A minibinder for a bacterial MerR family transcriptional regulator

Our target was a MerR family transcriptional regulator from bacteria.

Target sequence: MLYTIGDVSERTGLPAPTLRYYDKEGLLPFVNRGNGGIRKFQDTDLEWLRMIECLKASGLQIKDIKRYIDLCVQGDSTIEERRQMFYKQIERVKRDMQALQNTLDTLTYKCWYYDTAAALGSVAAVKEIPLGEMPEKIRKLKEKIEKTHCRSFRKCGEDKK

Starting binder sequence: MSRELRRLLRRMRRLFRRNGLPESVYELYARGLISYAESLGGDVTDEDLQRYFNLGVDVALSR

Predicted structure:
């Protein structure tokens, strides 16, 4: 079964410019141009595209995906390099998860702050709440957020007295 | 059909069967390999066929 780029775009939801870009970057090494130079896709090209999209969703950049495909076409001799690519990506994703958790903590504190300000009718009233009267979860978040900001902004000199 | 293409198709079928993939999956990837082999007026080299096979096996087995 042969598909035009328009057929593939409709079936996959990927814009035609994206498909052309993937081909240009070497991610579709087996897409051929039939008579007249028109790209013709096979059912297996849809399998390659699914793999590409999965790798993108996993946070790999286009050049990493090309390298991965280049390694796959070489066969089993490249398994170790492919293995290391994914272990490296897991560590990057773990760092991103920590950054998102820090963001969630800040937002959770802000939600409590403005819920409380709305209930009390002023932000000044919230600022007067002693730490011991805050819910324990909120007090711990405030402490954690302050420690995170200190690490981020006081890394090299701001911790001086 | 070239000797190399027949060899790769037999190897692909054995690998997919050993790994519990349905015959329909083999047929999908086999059609792709055959169609690729016939592309470009049949100027596809044995090395090109092997490269196609390698990617196909990896993608299919990691499904």
């Amino acid at each position: 079964m042969l598909y035009t780029i328009g057929d593939v775009s409709e079936r996959t939801g990927l814009p035609a410019p994206t498909l052309r870009y993937y081909d240009k970057e070497g991610l579709l090494p087996f897409v051929n141009r039939g008579n007249g130079g028109i790209r013709k896709f096979q059912d297996t090209d849809l399998e390659w595209l699914r793999m590409i999209e999965c790798l993108k969703a996993s946070g790999l950049q286009i050049k990493d995906i090309k390298r991965y495909i280049d390694l796959c076409v070489q066969g089993d001799s490249t398994i170790e390099e492919r293995r290391q690519m994914f272990y490296k990506q897991i560590e990057r994703v773990k760092r991103d998860m920590q950054a998102l958790q820090n963001t969630l903590d800040t937002l959770t504190y802000k939600c409590w702050y403005y819920d409380t300000a709305a209930a009390l009718g002023s932000v000044a009233a919230v600022k007067e709440i002693p730490l011991g009267e805050m819910p324990e979860k909120i007090r711990k978040l405030k402490e954690k957020i302050e420690k995170t900001h200190c690490r981020s902004f006081r890394k090299c000199g701001e911790d001086k007295k | 059909m070239s000797r190399e293409l027949r060899r790769l198709l037999r190897r692909m079928r054995r690998l997919f069967r050993r790994n519990g993939l349905p015959e329909s999956v083999y047929e999908l990837y086999a059609r792709g390999l055959i169609s690729y082999a016939e592309s470009l007026g049949g100027d596809v080299t044995d090395e090109d066929l092997q490269r196609y096979f390698n990617l196909g096996v990896d993608v299919a087995l990691s499904r």

All structures and binding outcomes here were predicted by computer, not measured.

The first mutant made four binder edits: p.Leu28Met, p.Tyr36His, p.Arg51Ser and p.Leu55Glu. On the target, Leu28 had touched Asp43, Tyr36 had touched Phe30, and Arg51 and Leu55 had shared Phe30 and Val73, with Leu55 also reaching Trp48. The predicted interaction lost much of its strength against the starting design. No reliable pose emerged. Burying glutamate among hydrophobic side chains was a plausible cost, although any of the four could have contributed.

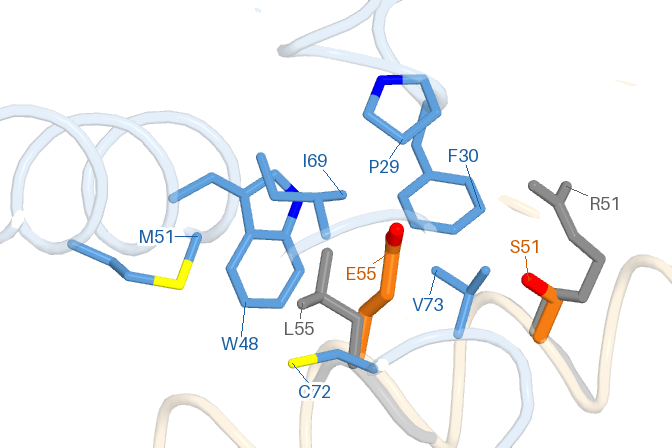
Edits p.Leu55Glu and p.Arg51Ser on the earlier pose near target Phe30, Trp48 and Val73, with old side chains gray, new ones orange and target residues blue. These views use one predicted model apiece and draw its polar contacts as dashes; the discussion ignores those that don't recur across predictions.

Next came p.Leu55Phe alone, replacing the leucine that lay against target Phe30, Trp48 and Val73. Modelled binding rose, and this became the best design so far. From the binder's third helix, the ring kept target Phe30 and Trp48 and reached Met51, Ile69 and Cys72. It probably filled this hydrophobic patch more fully, outweighing a lost contact between binder Tyr29 and target Thr44.

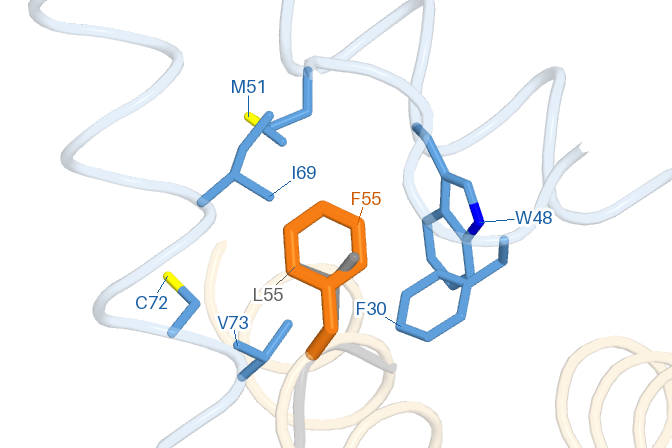
Edit p.Leu55Phe among target Phe30, Trp48, Met51, Ile69, Cys72 and Val73.

With Phe55 in place, p.Asn54Met changed its neighbour, which had hydrogen bonded to the backbone of target Val73 and rested against Val73 and Gly75. This sequence was predicted to bind far more loosely, and it could not be placed with confidence. Methionine cannot donate that hydrogen bond, so an anchor may have been lost.

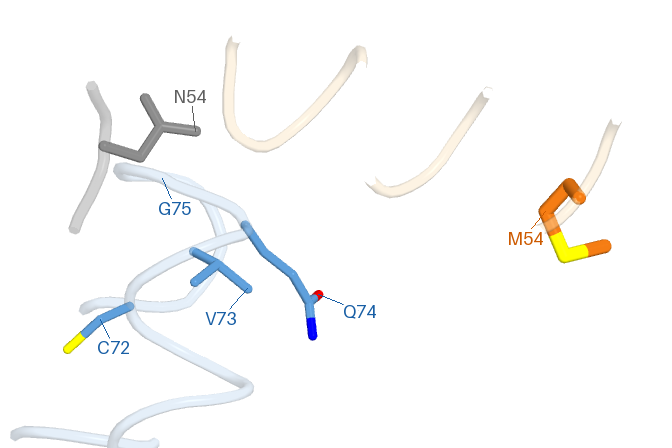
Edit p.Asn54Met on the earlier pose, beside target Val73 and Gly75.

In the second helix, p.Leu28Ser replaced a leucine that leaned on target Asp43 and Thr44. Judged against the best design so far, it conferred diminished predicted binding. Serine only grazed those residues, and binder Tyr29 lost its hydrogen bond to target Glu47. The leucine's bulk may have steadied that stretch of helix against the target.

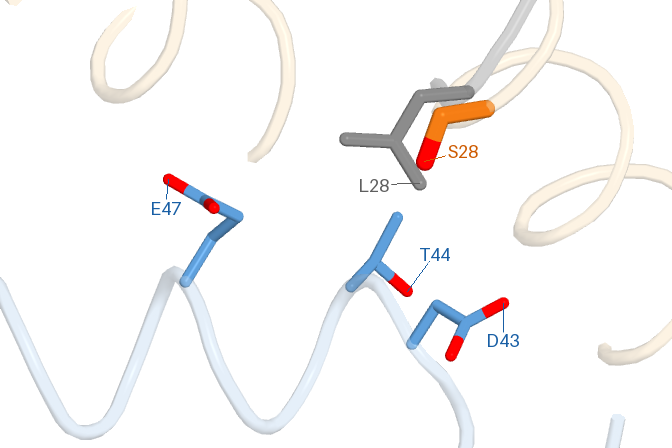
Edit p.Leu28Ser with target Asp43, Thr44 and Glu47.

The next mutant paired p.Ser35Arg with p.Ser62Gln. Binder Ser35 had hydrogen bonded to target Gln42, while binder Ser62, ending the third helix, had no lasting partner. What we got was a steep decline in computed binding. With no trustworthy pose, the contacts could not tell us why.

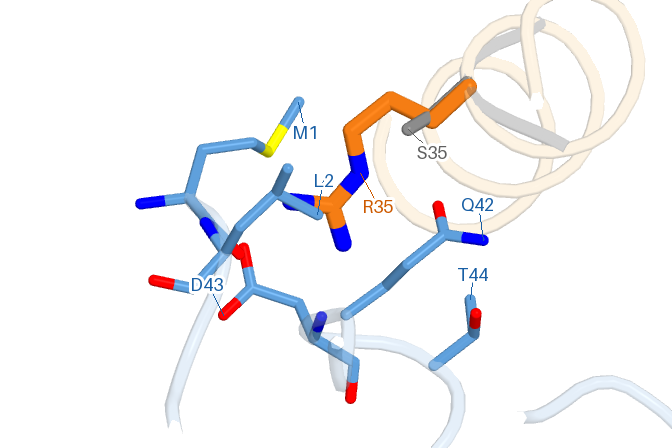
Edit p.Ser35Arg on the earlier pose, near target Met1, Leu2 and Gln42.

Another pair, p.Arg31Leu and p.Asp48Pro, changed residues that only brushed target Gln42 and Arg33, respectively. The modelled interaction was far weaker than that of the best design so far, and its geometry was uncertain. Proline lacks a backbone amide hydrogen and may have disturbed the third helix, but its effect was not separated from the leucine's.

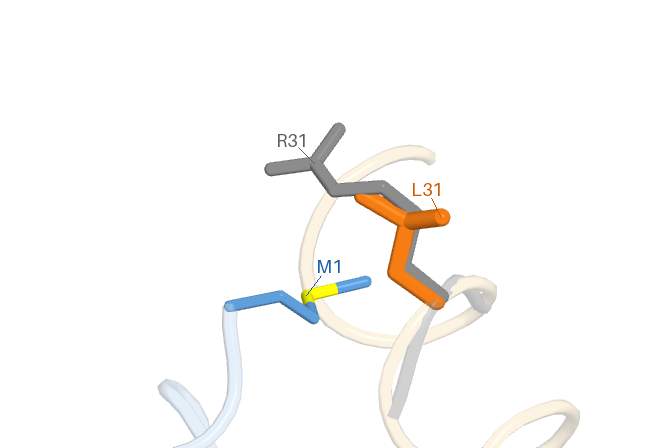
Edit p.Arg31Leu on the earlier pose, with target Met1.

Then p.Arg31Met and p.Ser35Asn were tried together. Both old residues had faced target Gln42, the arginine glancingly and the serine through a hydrogen bond. Predicted binding dropped sharply, leaving no dependable pose. Changing two neighbours on one helical face may have unsettled this edge of the interface.

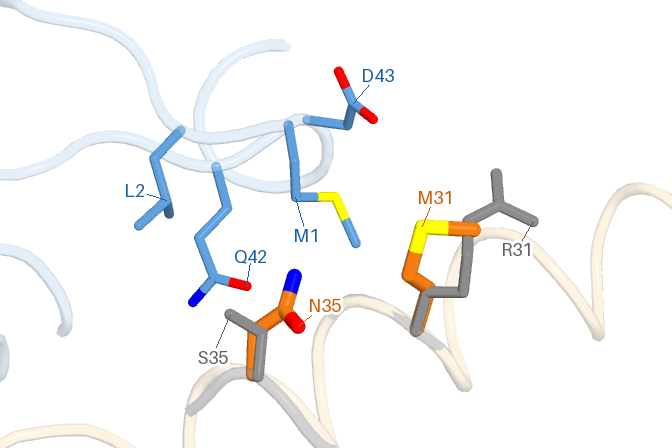
Edits p.Ser35Asn and p.Arg31Met on the earlier pose, near target Gln42 and Asp43.

What about p.Ser35Arg by itself, again replacing the serine bonded to target Gln42? This sequence was predicted to bind about as tightly as the best design so far, and was not kept. Arginine lay against target Gln42, apparently trading the hydrogen bond for packing of similar worth. This edit alone therefore did not account for the result of its pairing with p.Ser62Gln.

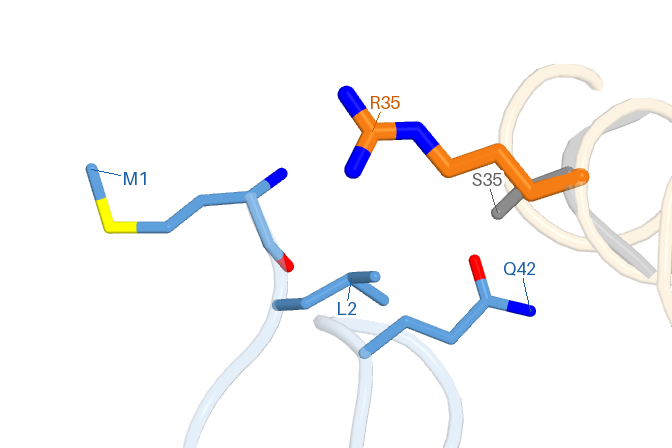
Edit p.Ser35Arg with target Met1, Leu2 and Gln42.

At the binder's tail, p.Arg63Glu reversed a charge that had formed a salt bridge with target Glu47 while sitting near the positive target Arg50. The edit conferred diminished modelled binding. Glutamate found no stable partner. Binder Tyr29 left target Glu47 while regaining Thr44, and binder Asp58 lost target Cys72. The salt bridge seemed to matter more than the nearby repulsion.

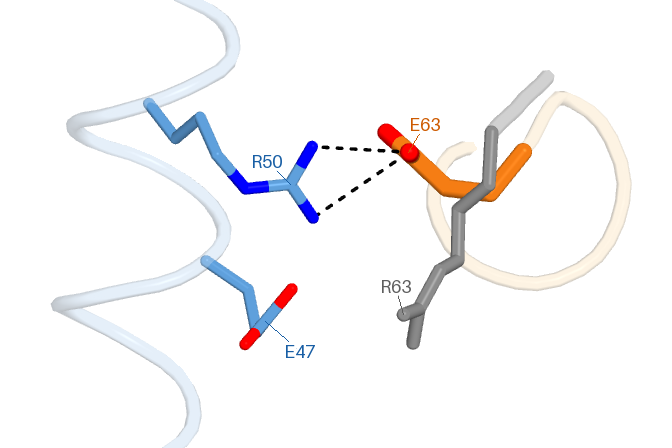
Edit p.Arg63Glu with target Glu47 and Arg50.

The following mutant combined p.Gly42Pro and p.Asp58Glu. Binder Gly42 sat in a loop without steady target contact, whereas Asp58 hydrogen bonded to target Tyr68, touched Cys72 and formed a salt bridge with Arg82. We got an improvement in predicted binding, and both edits were carried forward. Neither position changed partners, so the contacts did not explain the gain. Glutamate may have reached more comfortably, or proline may have stiffened the loop.

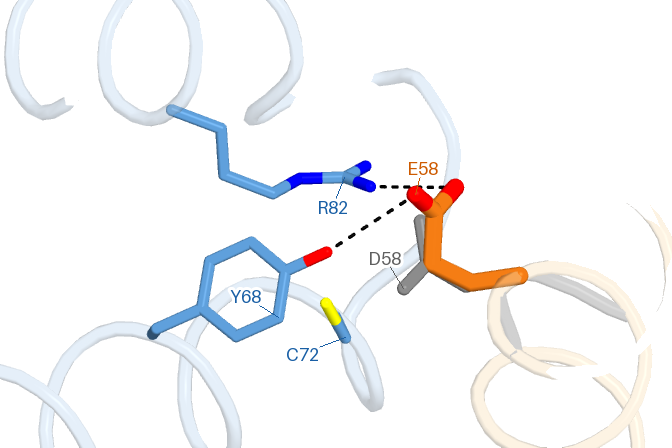
Edit p.Asp58Glu with target Tyr68, Cys72 and Arg82.

On that background, p.Ser62Gln lengthened a residue with no regular hold on the target. The computed interaction kept roughly the strength of the best design so far, and the edit was set aside. Glutamine did hydrogen bond to target Tyr68, but such a bond may do little more than replace one with water.

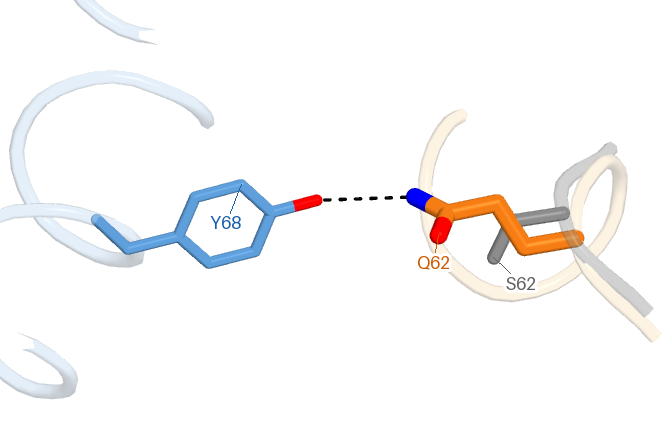
Edit p.Ser62Gln with target Tyr68.

Back in the second helix, p.Tyr36His exchanged a ring that rested on target Phe30. Modelled binding held about steady, and tyrosine stayed. Histidine met the same phenylalanine, suggesting that a smaller aromatic ring could do this job.

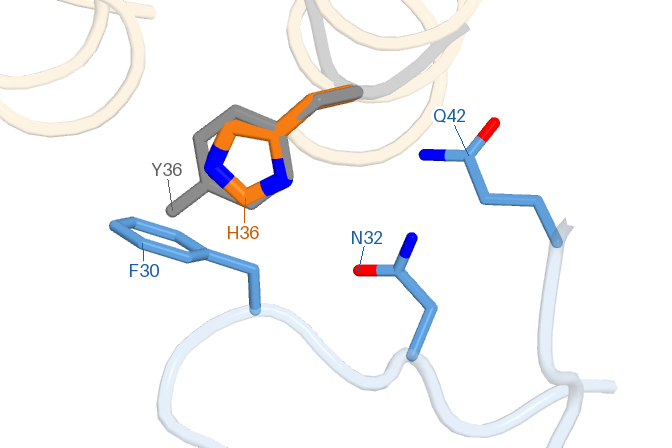
Edit p.Tyr36His with target Phe30, Asn32 and Gln42.

In the third helix, p.Arg51Val replaced an arginine lying against target Val73. The sequence was predicted to bind more loosely. Valine touched both Phe30 and Val73 of the target, so lost contacts were not the explanation. Perhaps the charge had been useful, or the branched valine suited the helix less well.

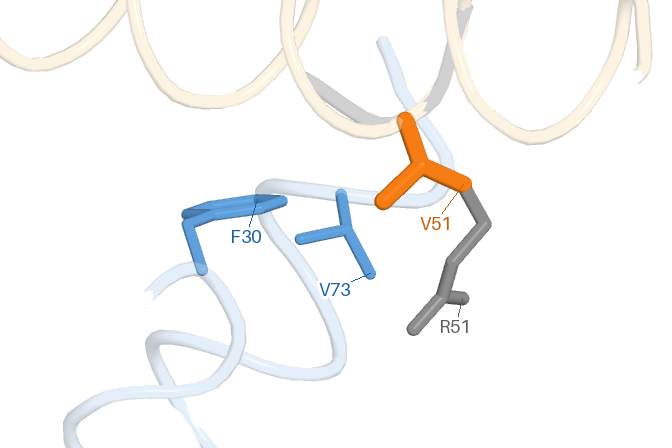
Edit p.Arg51Val with target Phe30 and Val73.

Next were p.Gly32Ala and p.Phe55Leu. The backbone of binder Gly32 had hydrogen bonded to target Gln42, and binder Phe55 had nestled among target Phe30, Trp48, Met51, Ile69, Cys72 and Val73. Against the best design so far, the pair conferred greatly diminished predicted binding, with no convincing pose. Leucine undid an earlier gain, and alanine's methyl group may also have crowded a close approach.

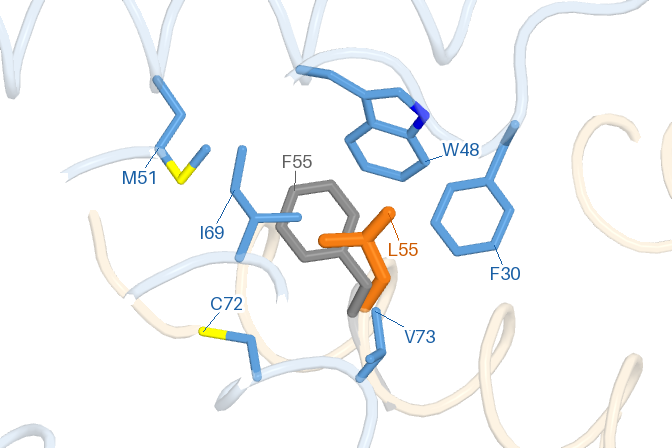
Edit p.Phe55Leu on the earlier pose, among target Phe30, Trp48, Met51 and Ile69.

The edit p.Gly56Val added a side chain where the third helix had only skimmed target Trp48. The result was a decline in computed binding. Valine made no lasting contact, binder Tyr29 and Tyr52 both came away from target Trp48, and Tyr29 lost its hydrogen bond to target Glu47. Valine seemed to disturb its neighbours while offering nothing in return.

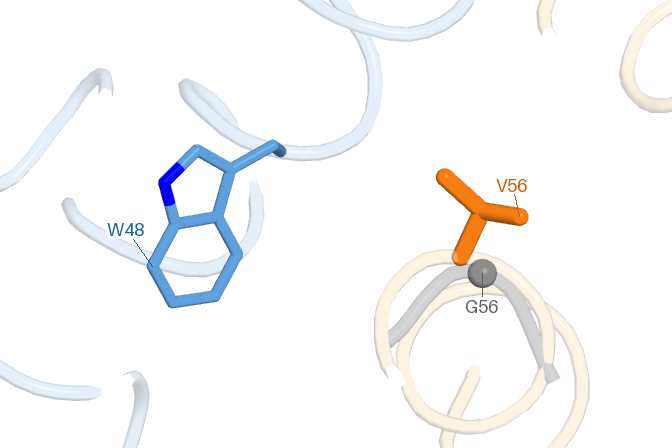
Edit p.Gly56Val with target Trp48.

One mutant then brought together p.Tyr29Asn, p.Arg51Trp, p.Asn54Ile and p.Glu58Trp. Binder Tyr29 had engaged target Glu47 and Trp48, binder Arg51 and Asn54 had met target Val73, and binder Glu58 had held target Tyr68, Cys72 and Arg82. The predicted interaction lost a great deal of strength, and no pose was credible. Removing several hydrogen bonds and a salt bridge at once was the likely cause, though no single edit could be blamed.

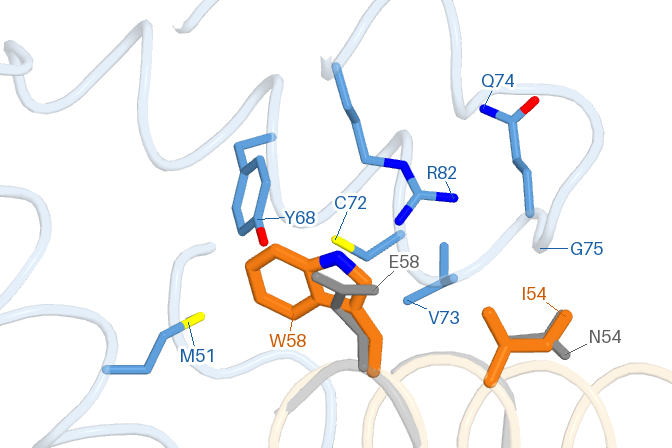
Edits p.Glu58Trp and p.Asn54Ile on the earlier pose, near target Tyr68, Val73 and Arg82.

Another mutant brought together p.Leu15Ile, p.Ser35Arg, p.Gly56Leu and p.Ser62Gln. Binder Leu15, in the first helix, and Ser62 had lacked steady partners, Ser35 had bonded to target Gln42, and Gly56 had grazed target Trp48. Modelled binding rose, and all four edits entered the best design so far. Ile15 made no regular contact, Arg35 lay against target Gln42, Leu56 reached target Thr44, and Gln62 touched target Met51 and hydrogen bonded to target Tyr68.

Binder Phe55 lost target Met51, and binder Tyr29 and Tyr52 left target Trp48, as they had with Val56. Unlike valine, however, leucine found a partner, and the bond from Tyr29 to target Glu47 survived. That may have helped, but the credit belonged to the group. Notice that it included p.Ser35Arg and p.Ser62Gln, which had fared badly as a pair, so their effect apparently depended on the surrounding sequence.

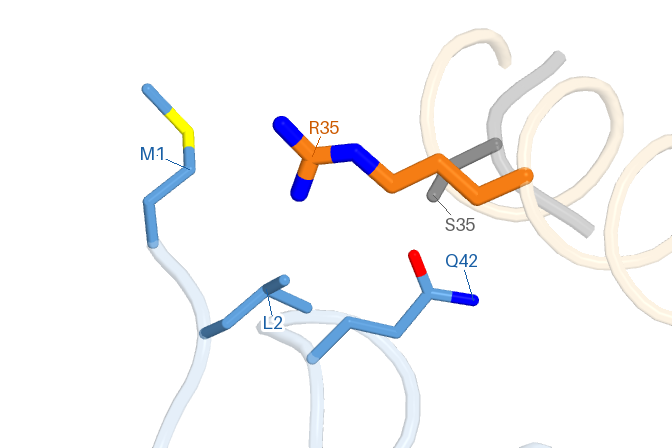
Edit p.Ser35Arg beside target Met1, Leu2 and Gln42.

The next mutant combined p.Leu28Arg, p.Phe55Leu, p.Glu58Asp and p.Val59Phe. Binder Leu28 had leaned on target Asp43 and Thr44, and binder Phe55 on target Phe30, Trp48 and Ile69. Binder Glu58 had held target Tyr68, Cys72 and Arg82, while binder Val59 sat against target Glu47, Trp48 and Met51. This sequence was predicted to bind far more loosely than the best design so far, and no clear placement emerged. Two of the edits reversed changes from earlier improvements, and phenylalanine may have been too bulky for the valine's space, but their separate effects were unknown.

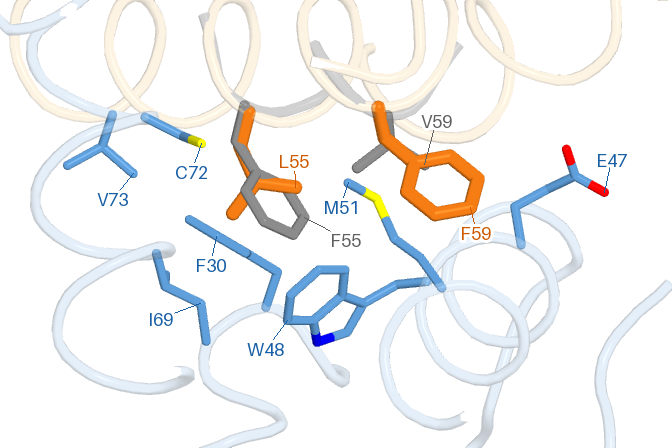
Edits p.Phe55Leu and p.Val59Phe on the earlier pose, among target Phe30, Glu47, Trp48, Met51 and Ile69.

The edit p.Glu27Arg reversed the charge of a second-helix residue with no persistent target contact. Judged against the best design so far, it conferred greatly diminished predicted binding, and the binder could not be positioned reliably. The contacts offered no explanation, though an extra positive charge might have unsettled a binder already rich in arginine.

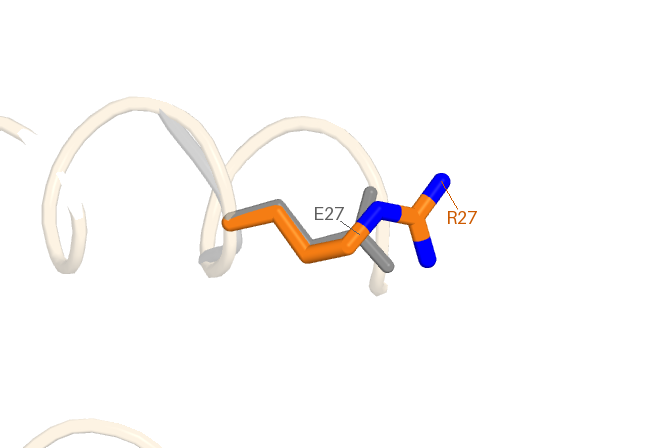
Edit p.Glu27Arg on the earlier pose, with no target residue close enough to be drawn.

The best design overall carried seven edits: p.Leu15Ile, p.Ser35Arg, p.Gly42Pro, p.Leu55Phe, p.Gly56Leu, p.Asp58Glu and p.Ser62Gln. It was predicted to bind far better than the starting design, and its interface was modelled with confidence.

Final binder sequence: MSRELRRLLRRMRRIFRRNGLPESVYELYARGLIRYAESLGPDVTDEDLQRYFNFLVEVALQR

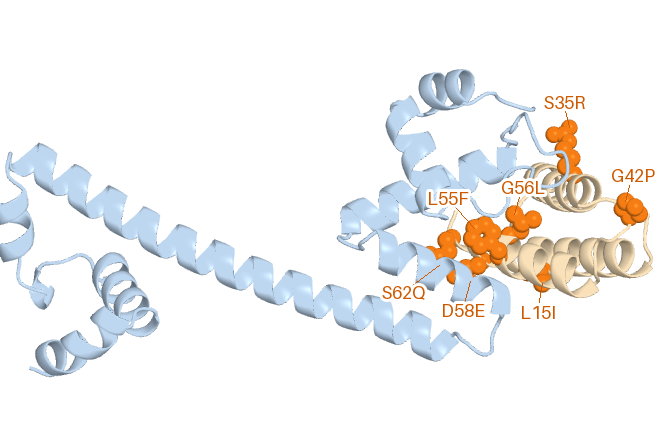
The whole final complex, with the target pale blue, the binder pale orange and the side chains that differ from the start as orange spheres.

So what did this target want from a binder? At the centre, the predictions favoured an aromatic ring at binder position 55, set against target Phe30, Trp48 and Ile69, with binder Val59 packing alongside. Around that core they favoured polar anchors: an amide at binder position 54 for the backbone of target Val73, an acid at binder position 58 for target Tyr68 and Arg82, and a positive charge at binder position 63 for target Glu47. Binder Tyr29 and Tyr52 supplied hydrogen bonds to target Glu47 and Thr44, respectively, although neither was edited alone.

Elsewhere on the binder, the predictions preferred leucine over serine at position 28 and arginine over valine at 51. They tolerated tyrosine or histidine at 36, serine or arginine at 35, and serine or glutamine at 62, though the last two positions depended on context. Leucine at 56 and proline at 42 were favoured only in company with other edits. The single changes they argued against most strongly were replacing Asn54 with methionine and reversing the charge of Glu27, even though Glu27 had no steady contact with the target. They also discouraged valine at 56, an acid at 63, and every tested combination that took the ring away from position 55.